# Designing a minibinder against a DUF4286 family protein: worked variants

Target: DUF4286 family protein, from Bacteroidales (the sequence may be one domain of it).

Target sequence: MLAYNITFTMDYNVVNFWEQWIVQKFFPMMLETSLHSPKIFKVYTNATEQRIFTVQFLVESFSDYDSFQKDNEAAIIKQLAKTFGNDVVCFTSFIQEISLE

Starting design, an 82-residue minibinder: NDVVSNRMEVEVADDKVKVRLIQVDGDGKKVTADATATLDDDGNITYSASAEGTGVPESVVDKFKAMAIAIAEQKLQQVISQ

The structures and the changes in binding described here were all computed, none of them measured, so whether any of these designs really binds is unknown.

1. Would the F64Q variant bind the target weaker than the reference, here the starting design, or stronger? Prediction: Weaker, most likely, and by a wide margin. Binder residue F64 sits on helix 1, where its aromatic ring packs against V89 of the target. In the model Q64 still rests on V89, and Q23 of the binder picks up packing on the target's F91, yet the variant falls far behind. The likely reason is polarity: an amide is a poor partner for a greasy valine. The starting design remains the reference.

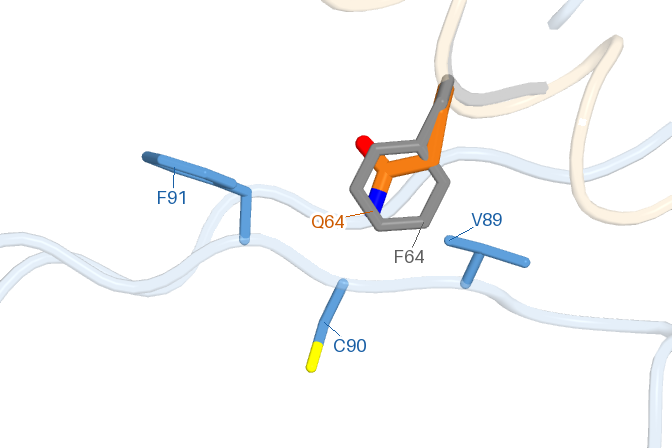
Close-up of F64Q near V89, C90 and F91 of the target, with the old side chain in gray, the new one in orange and the target's residues in blue. Only one of the repeated predictions is pictured each time, with dashes for its possible hydrogen bonds; the discussion ignores those that don't recur across predictions.

2. Does Q23I/V60G bring about stronger binding than that of the reference? Prediction: No, binding weakens greatly. Q23, on strand 2 of the binder, gives a side-chain H-bond to the backbone of the target's C90. V60, on helix 1, packs on the target's N86 and V89. Neither replacement is placed reliably in the model, so no new contacts can be read. Isoleucine cannot form a side-chain H-bond and glycine has no side chain to pack, so either mutation could plausibly do harm; the pair cannot be split. The reference is unchanged.

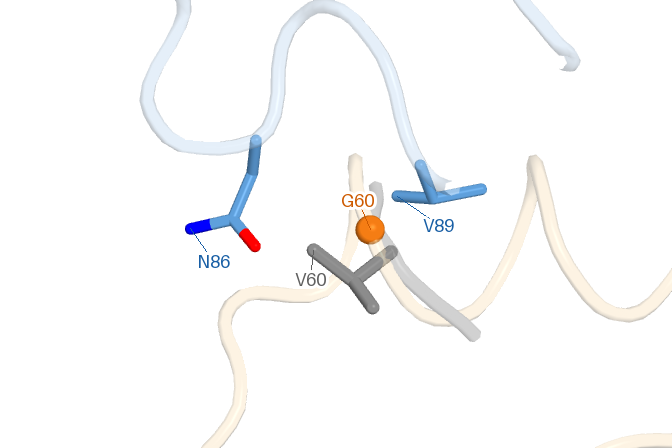
Close-up of V60G, with N86 and V89 of the target.

3. Would the Q23N variant bind the target less well than the reference? Prediction: Yes, less well. This mutation tests strand 2 position 23 alone. Q23 reaches the backbone of the target's C90 with an H-bond; N23 has the same amide group on a shorter side chain, and it holds no lasting contact with the target. The inference is that the right chemistry is present but falls short. The starting design still stands as the reference.

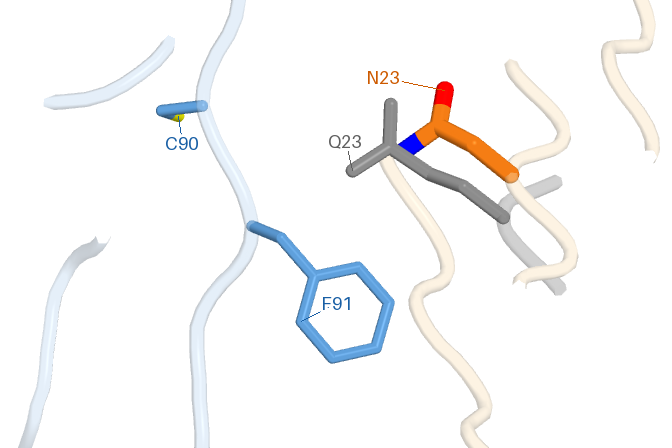
Close-up of Q23N, with C90 and F91 of the target.

4. If the binder carried F64R, would its binding to the target get stronger? Prediction: No, it would weaken instead, and severely. The position is the helix 1 site that packs on the target's V89. The model gives no trustworthy placement for R64, so its contacts stay unknown. A charged side chain is probably costly where a nonpolar ring had been resting on valine, which agrees with the poor showing of glutamine at the same site. The reference does not change.

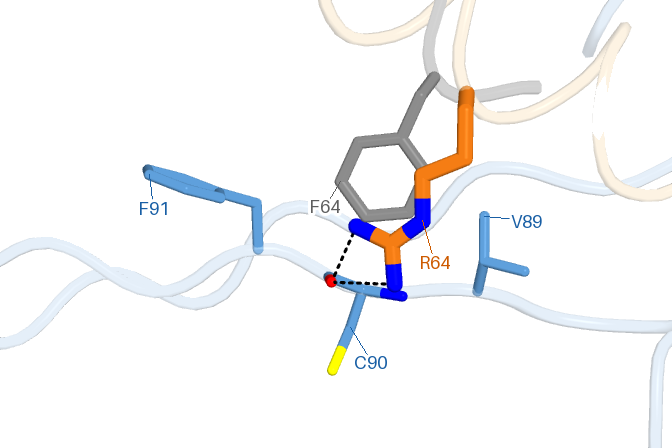
Close-up of F64R, with V89, C90 and F91 of the target.

5. Might the F64L variant be expected to bind the target more poorly? Prediction: No; binding should be similar. L64 replaces the ring on helix 1 with a smaller, still nonpolar side chain. Its modelled touch on the target is light, grazing V89 and F91, while the binder's Q23 gains packing on F91. Set beside glutamine and arginine, this result suggests that the site needs a nonpolar side chain more than it needs an aromatic one. With no gain predicted, F64 is kept.

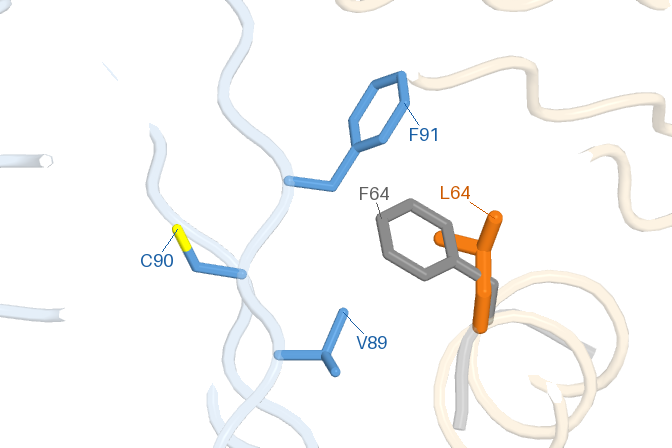
Close-up of F64L, with V89, C90 and F91 of the target.

6. Which better describes the N1Y/Q74Y variant: a stronger binder than the reference, or a weaker one? Prediction: A weaker one. N1, in the loop that opens the binder, has no lasting contact with the target; Y1 only grazes the target's K78. Q74, near the end of helix 1, has a faint contact with the target's V43, and Y74 loses it. Tyrosine's bulk may suit one or both places badly, but the contacts involved are slight and do not settle which mutation matters. The starting design remains the reference.

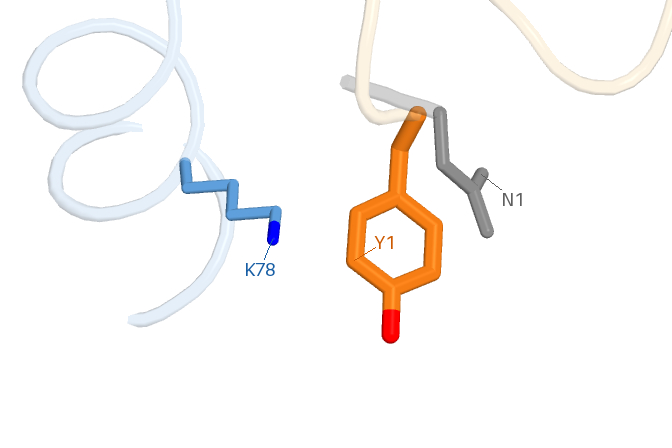
Close-up of N1Y, with K78 of the target.

7. Would the Q74N variant bind the target weaker than the reference, or stronger? Prediction: Stronger, most likely. At this helix 1 position, Q74 merely skims the target's V43. N74 instead forms a side-chain H-bond to the backbone of the target's Y44. Next to it, the binder's E73 gains an H-bond to the backbone of the target's N46. Two added polar links to a loop offer a reasonable explanation for the gain. This variant becomes the new reference, so N74 is carried forward.

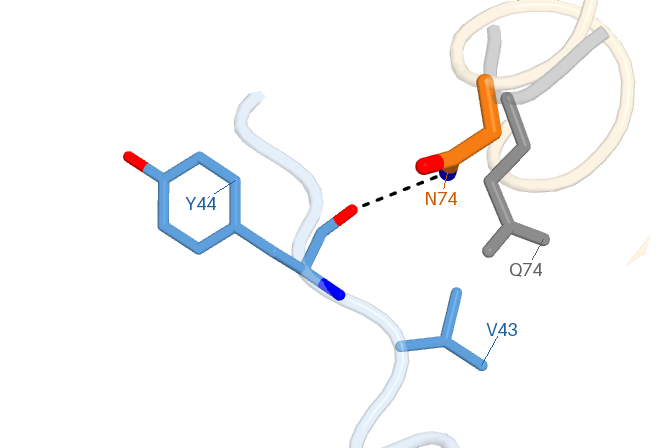
Close-up of Q74N, with V43 and Y44 of the target.

8. Does N6R bring about stronger binding than that of the reference? Prediction: No, binding weakens greatly. N6, on strand 1 of the binder, packs on the target's F91 and H-bonds to its T92. R6 keeps both contacts and adds a salt bridge with the target's own E73. Elsewhere, however, three H-bonds from the binder disappear: Q23 to the backbone of C90, K63 to the backbone of N86, and the binder's E73 to the backbone of N46. The larger side chain may gain its local contact at the expense of the wider fit. The reference still carries N6.

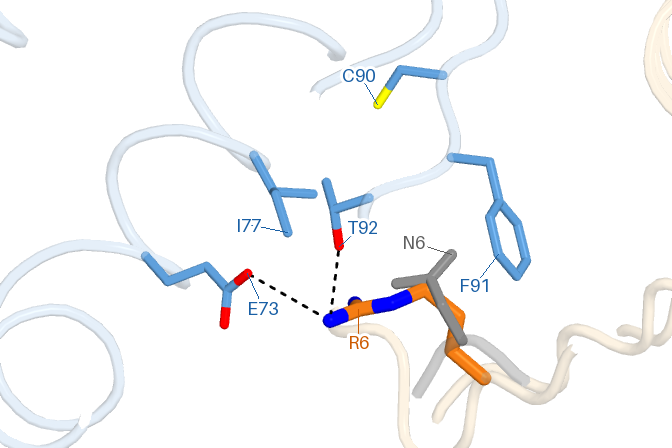
Close-up of N6R, with E73, I77, C90, F91 and T92 of the target.

9. Would the Y47S/K63E variant bind the target less well than the reference? Prediction: Yes, far less well. Y47, on strand 4, packs on the target's A47. K63, on helix 1, packs on T9, M10, D87 and V89 of the target and H-bonds to the backbone of N86. Neither new side chain has a dependable position in the model. Swapping lysine for glutamate puts a negative charge near the target's D87, a likely source of repulsion, though the smaller S47 may contribute too. Neither mutation is kept.

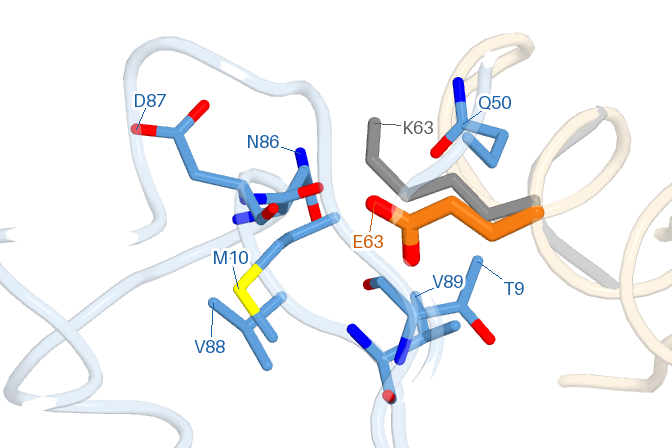
Close-up of K63E, laid onto the earlier design's pose, with T9, M10, N86, D87 and V89 among the target residues shown.

10. If the binder carried L21D/A70P, would its binding to the target get stronger? Prediction: No, it would weaken instead, and by a large amount. L21, on strand 2, packs on the target's F91; A70, on helix 1, packs on the target's T45. The model settles on no clear position for either replacement. Aspartate would set a charge against an aromatic ring, and proline tends to disrupt helices, so both are suspects and neither can be singled out. The reference stays as it was.

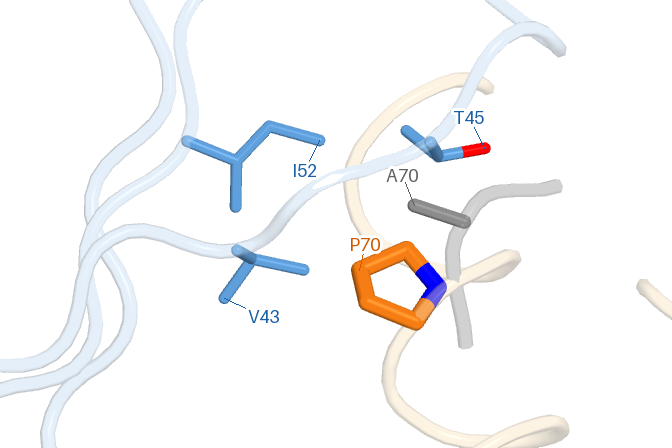
Close-up of A70P, with V43, T45 and I52 of the target.

11. Might the K63F/E73D variant be expected to bind the target more poorly? Prediction: Yes, much poorer binding is expected. Both positions lie on helix 1 of the binder. K63 has its packing around T9, M10, D87 and V89 of the target and its H-bond to the backbone of N86; E73 packs on the target's T45 and H-bonds to it and to the backbone of N46. The new side chains cannot be located with any assurance. Phenylalanine lacks the charge and H-bonding ability of lysine, while aspartate is shorter than glutamate; either loss could matter. The reference keeps K63 and E73.

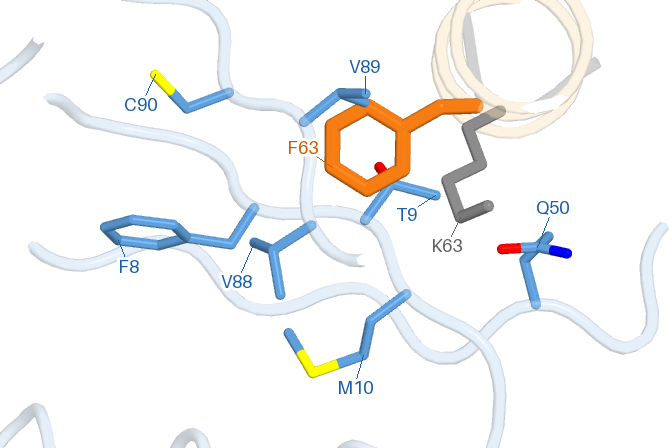
Close-up of K63F, laid onto the earlier design's pose, with T9, M10, V89 and C90 among the target residues shown.

12. Which better describes the M67R variant: a stronger binder than the reference, or a weaker one? Prediction: A weaker one, by a wide margin. M67 is on helix 1, packing on T7, C90 and F91 of the target. Where R67 would go is uncertain in the model, so no replacement contacts can be claimed. The probable problem is a long, charged side chain in a spot previously filled by a nonpolar one. M67 stays in the reference.

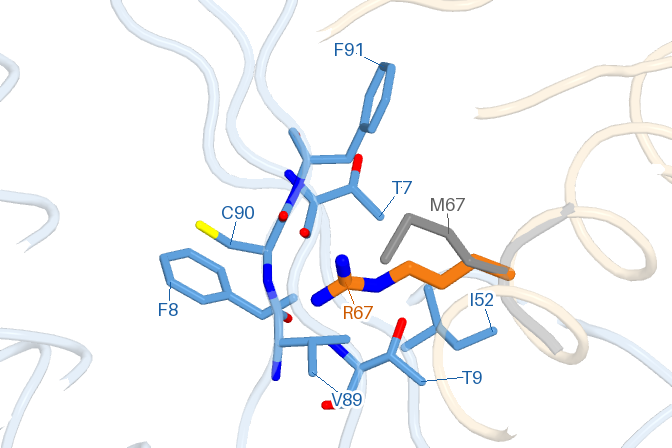
Close-up of M67R, laid onto the earlier design's pose, with T7, C90 and F91 among the target residues shown.

13. Would the Y47M variant bind the target weaker than the reference, or stronger? Prediction: Probably neither; roughly equal. On strand 4 of the binder, Y47 packs on the target's A47, and M47 does the same. Alanine is small and nonpolar, so it seems able to accept either an aromatic side chain or a flexible, mostly nonpolar one. The reference keeps Y47, as the change brings no predicted advantage.

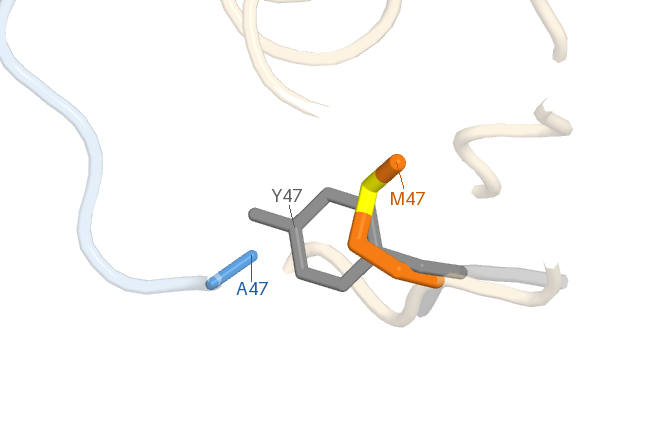
Close-up of Y47M, with A47 of the target.

14. Does E73H bring about stronger binding than that of the reference? Prediction: No, binding weakens. The binder's E73, on helix 1, packs on the target's T45, H-bonds to that residue, and H-bonds to the backbone of N46. H73 keeps the packing on T45 but neither H-bond. Losing those polar links is a sensible explanation for the decline. E73 is retained in the reference.

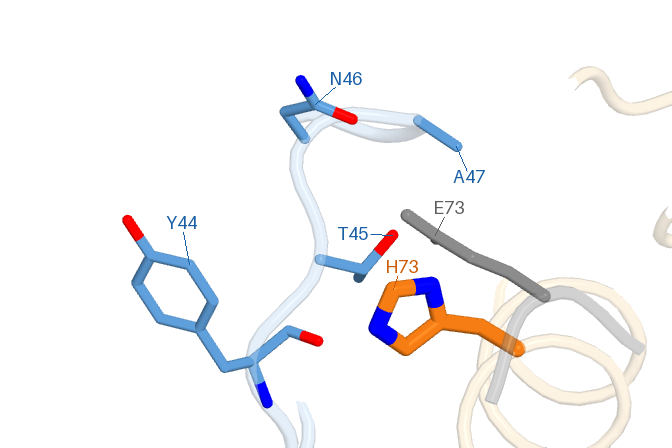
Close-up of E73H, with Y44, T45, N46 and A47 of the target.

15. Would the K63R/I69R variant bind the target less well than the reference? Prediction: Yes, far less well. K63 holds its helix 1 contacts with T9, M10, D87, V89 and the backbone of N86 on the target, while I69, further along the helix, packs on the target's A47. Neither arginine is modelled clearly enough to assign contacts. K63R preserves the positive charge, whereas I69R puts a charge where a nonpolar side chain met alanine; the second looks the likelier culprit, but the pair leaves this open. Both original residues remain.

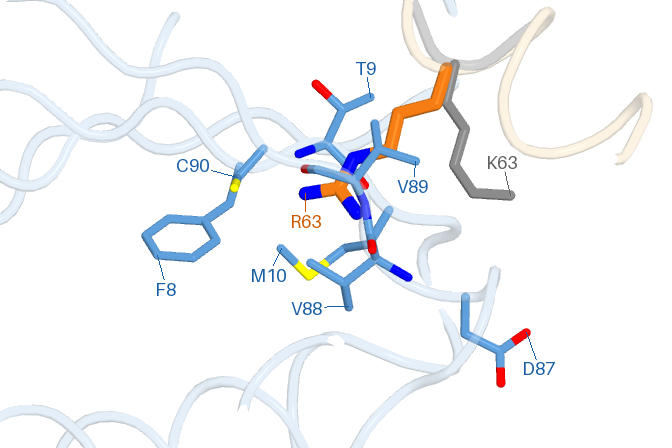
Close-up of K63R, laid onto the earlier design's pose, with T9, M10, D87 and V89 among the target residues shown.

16. If the binder carried I69L/Q78A, would its binding to the target get stronger? Prediction: Yes, it would get stronger. On helix 1, L69 packs on the target's A47 just as I69 did. Position 78, near the end of the same helix, has no lasting target contact before or after. Elsewhere, the binder's E73 adds packing on the target's N46, while P57 loses its packing on N86. These mixed shifts do not clearly explain the gain, and the two mutations cannot be credited separately. Both are carried forward in a new reference.

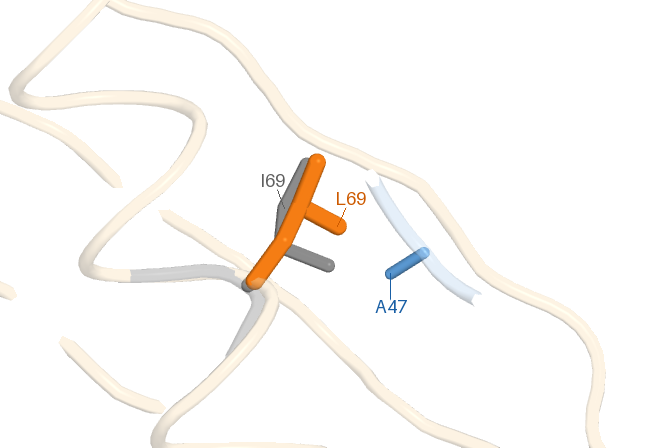
Close-up of I69L, with A47 of the target.

17. Might the V3S variant be expected to bind the target more poorly? Prediction: No; it should bind better. V3, in the loop before strand 1 of the binder, packs on the target's I77. S3 is smaller and more polar, and makes no lasting contact there. Losing a nonpolar contact would normally be expected to cost something, so the contacts do not explain this result. The variant replaces the reference.

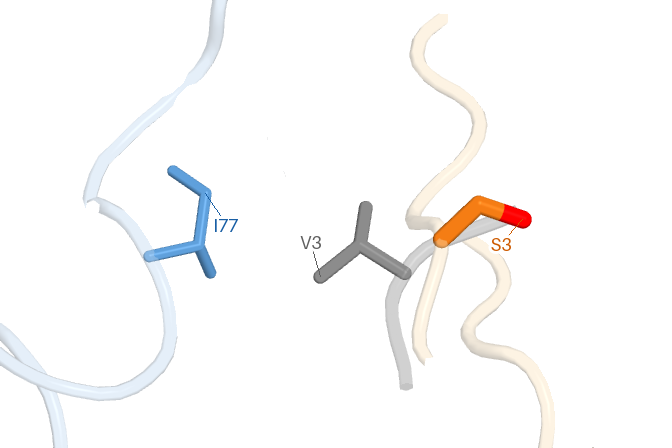
Close-up of V3S, with I77 of the target.

The last variant is also the best design overall, carrying V3S, I69L, Q74N and Q78A. It is predicted to bind far better than the starting design, and its modelled interface is confident.

Final design: NDSVSNRMEVEVADDKVKVRLIQVDGDGKKVTADATATLDDDGNITYSASAEGTGVPESVVDKFKAMALAIAENKLQAVISQ

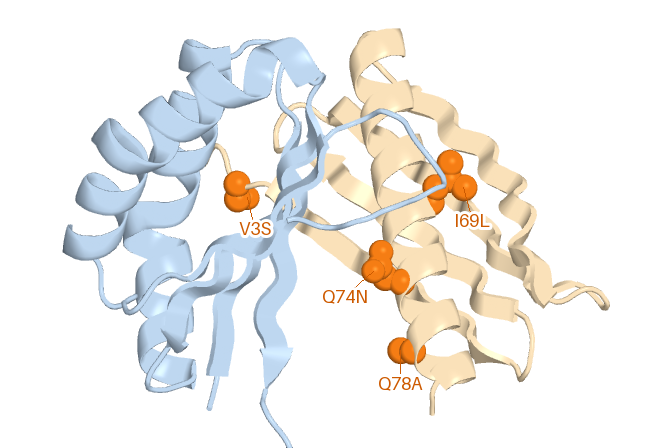
The whole final complex, with the target in pale blue, the binder in pale orange, and the side chains that differ from the start as orange spheres.

What does this target want from a binder? The predictions favor a helix whose nonpolar side chains meet V89, C90 and F91 of the target. At position 64, phenylalanine or leucine serves, while glutamine and arginine are strongly disfavored. At 67, methionine is favored over arginine. V60 and, on strand 2, L21 also pack here, but their replacements were tried only in pairs, so their separate importance is unproven.

Polar side chains matter where they reach specific partners. Glutamine at 23 is favored over the shorter asparagine for the backbone of C90. At 6, asparagine is favored over arginine, even though arginine gains a salt bridge. Lysine at 63 appears well suited to the region around N86 and D87, but every alternative there came with a second mutation. Around the target's T45 and N46 loop, glutamate at 73 is favored over histidine, and asparagine at 74 over glutamine.

Against the target's A47, tyrosine and methionine look interchangeable at binder position 47. Leucine is accepted at 69, though its own contribution is unresolved. The general warning is to avoid placing charge or extra polarity into nonpolar contacts, and to avoid judging a mutation by one new contact alone. The V3S result adds a further caution: a design can lose a visible contact and still be predicted to bind better.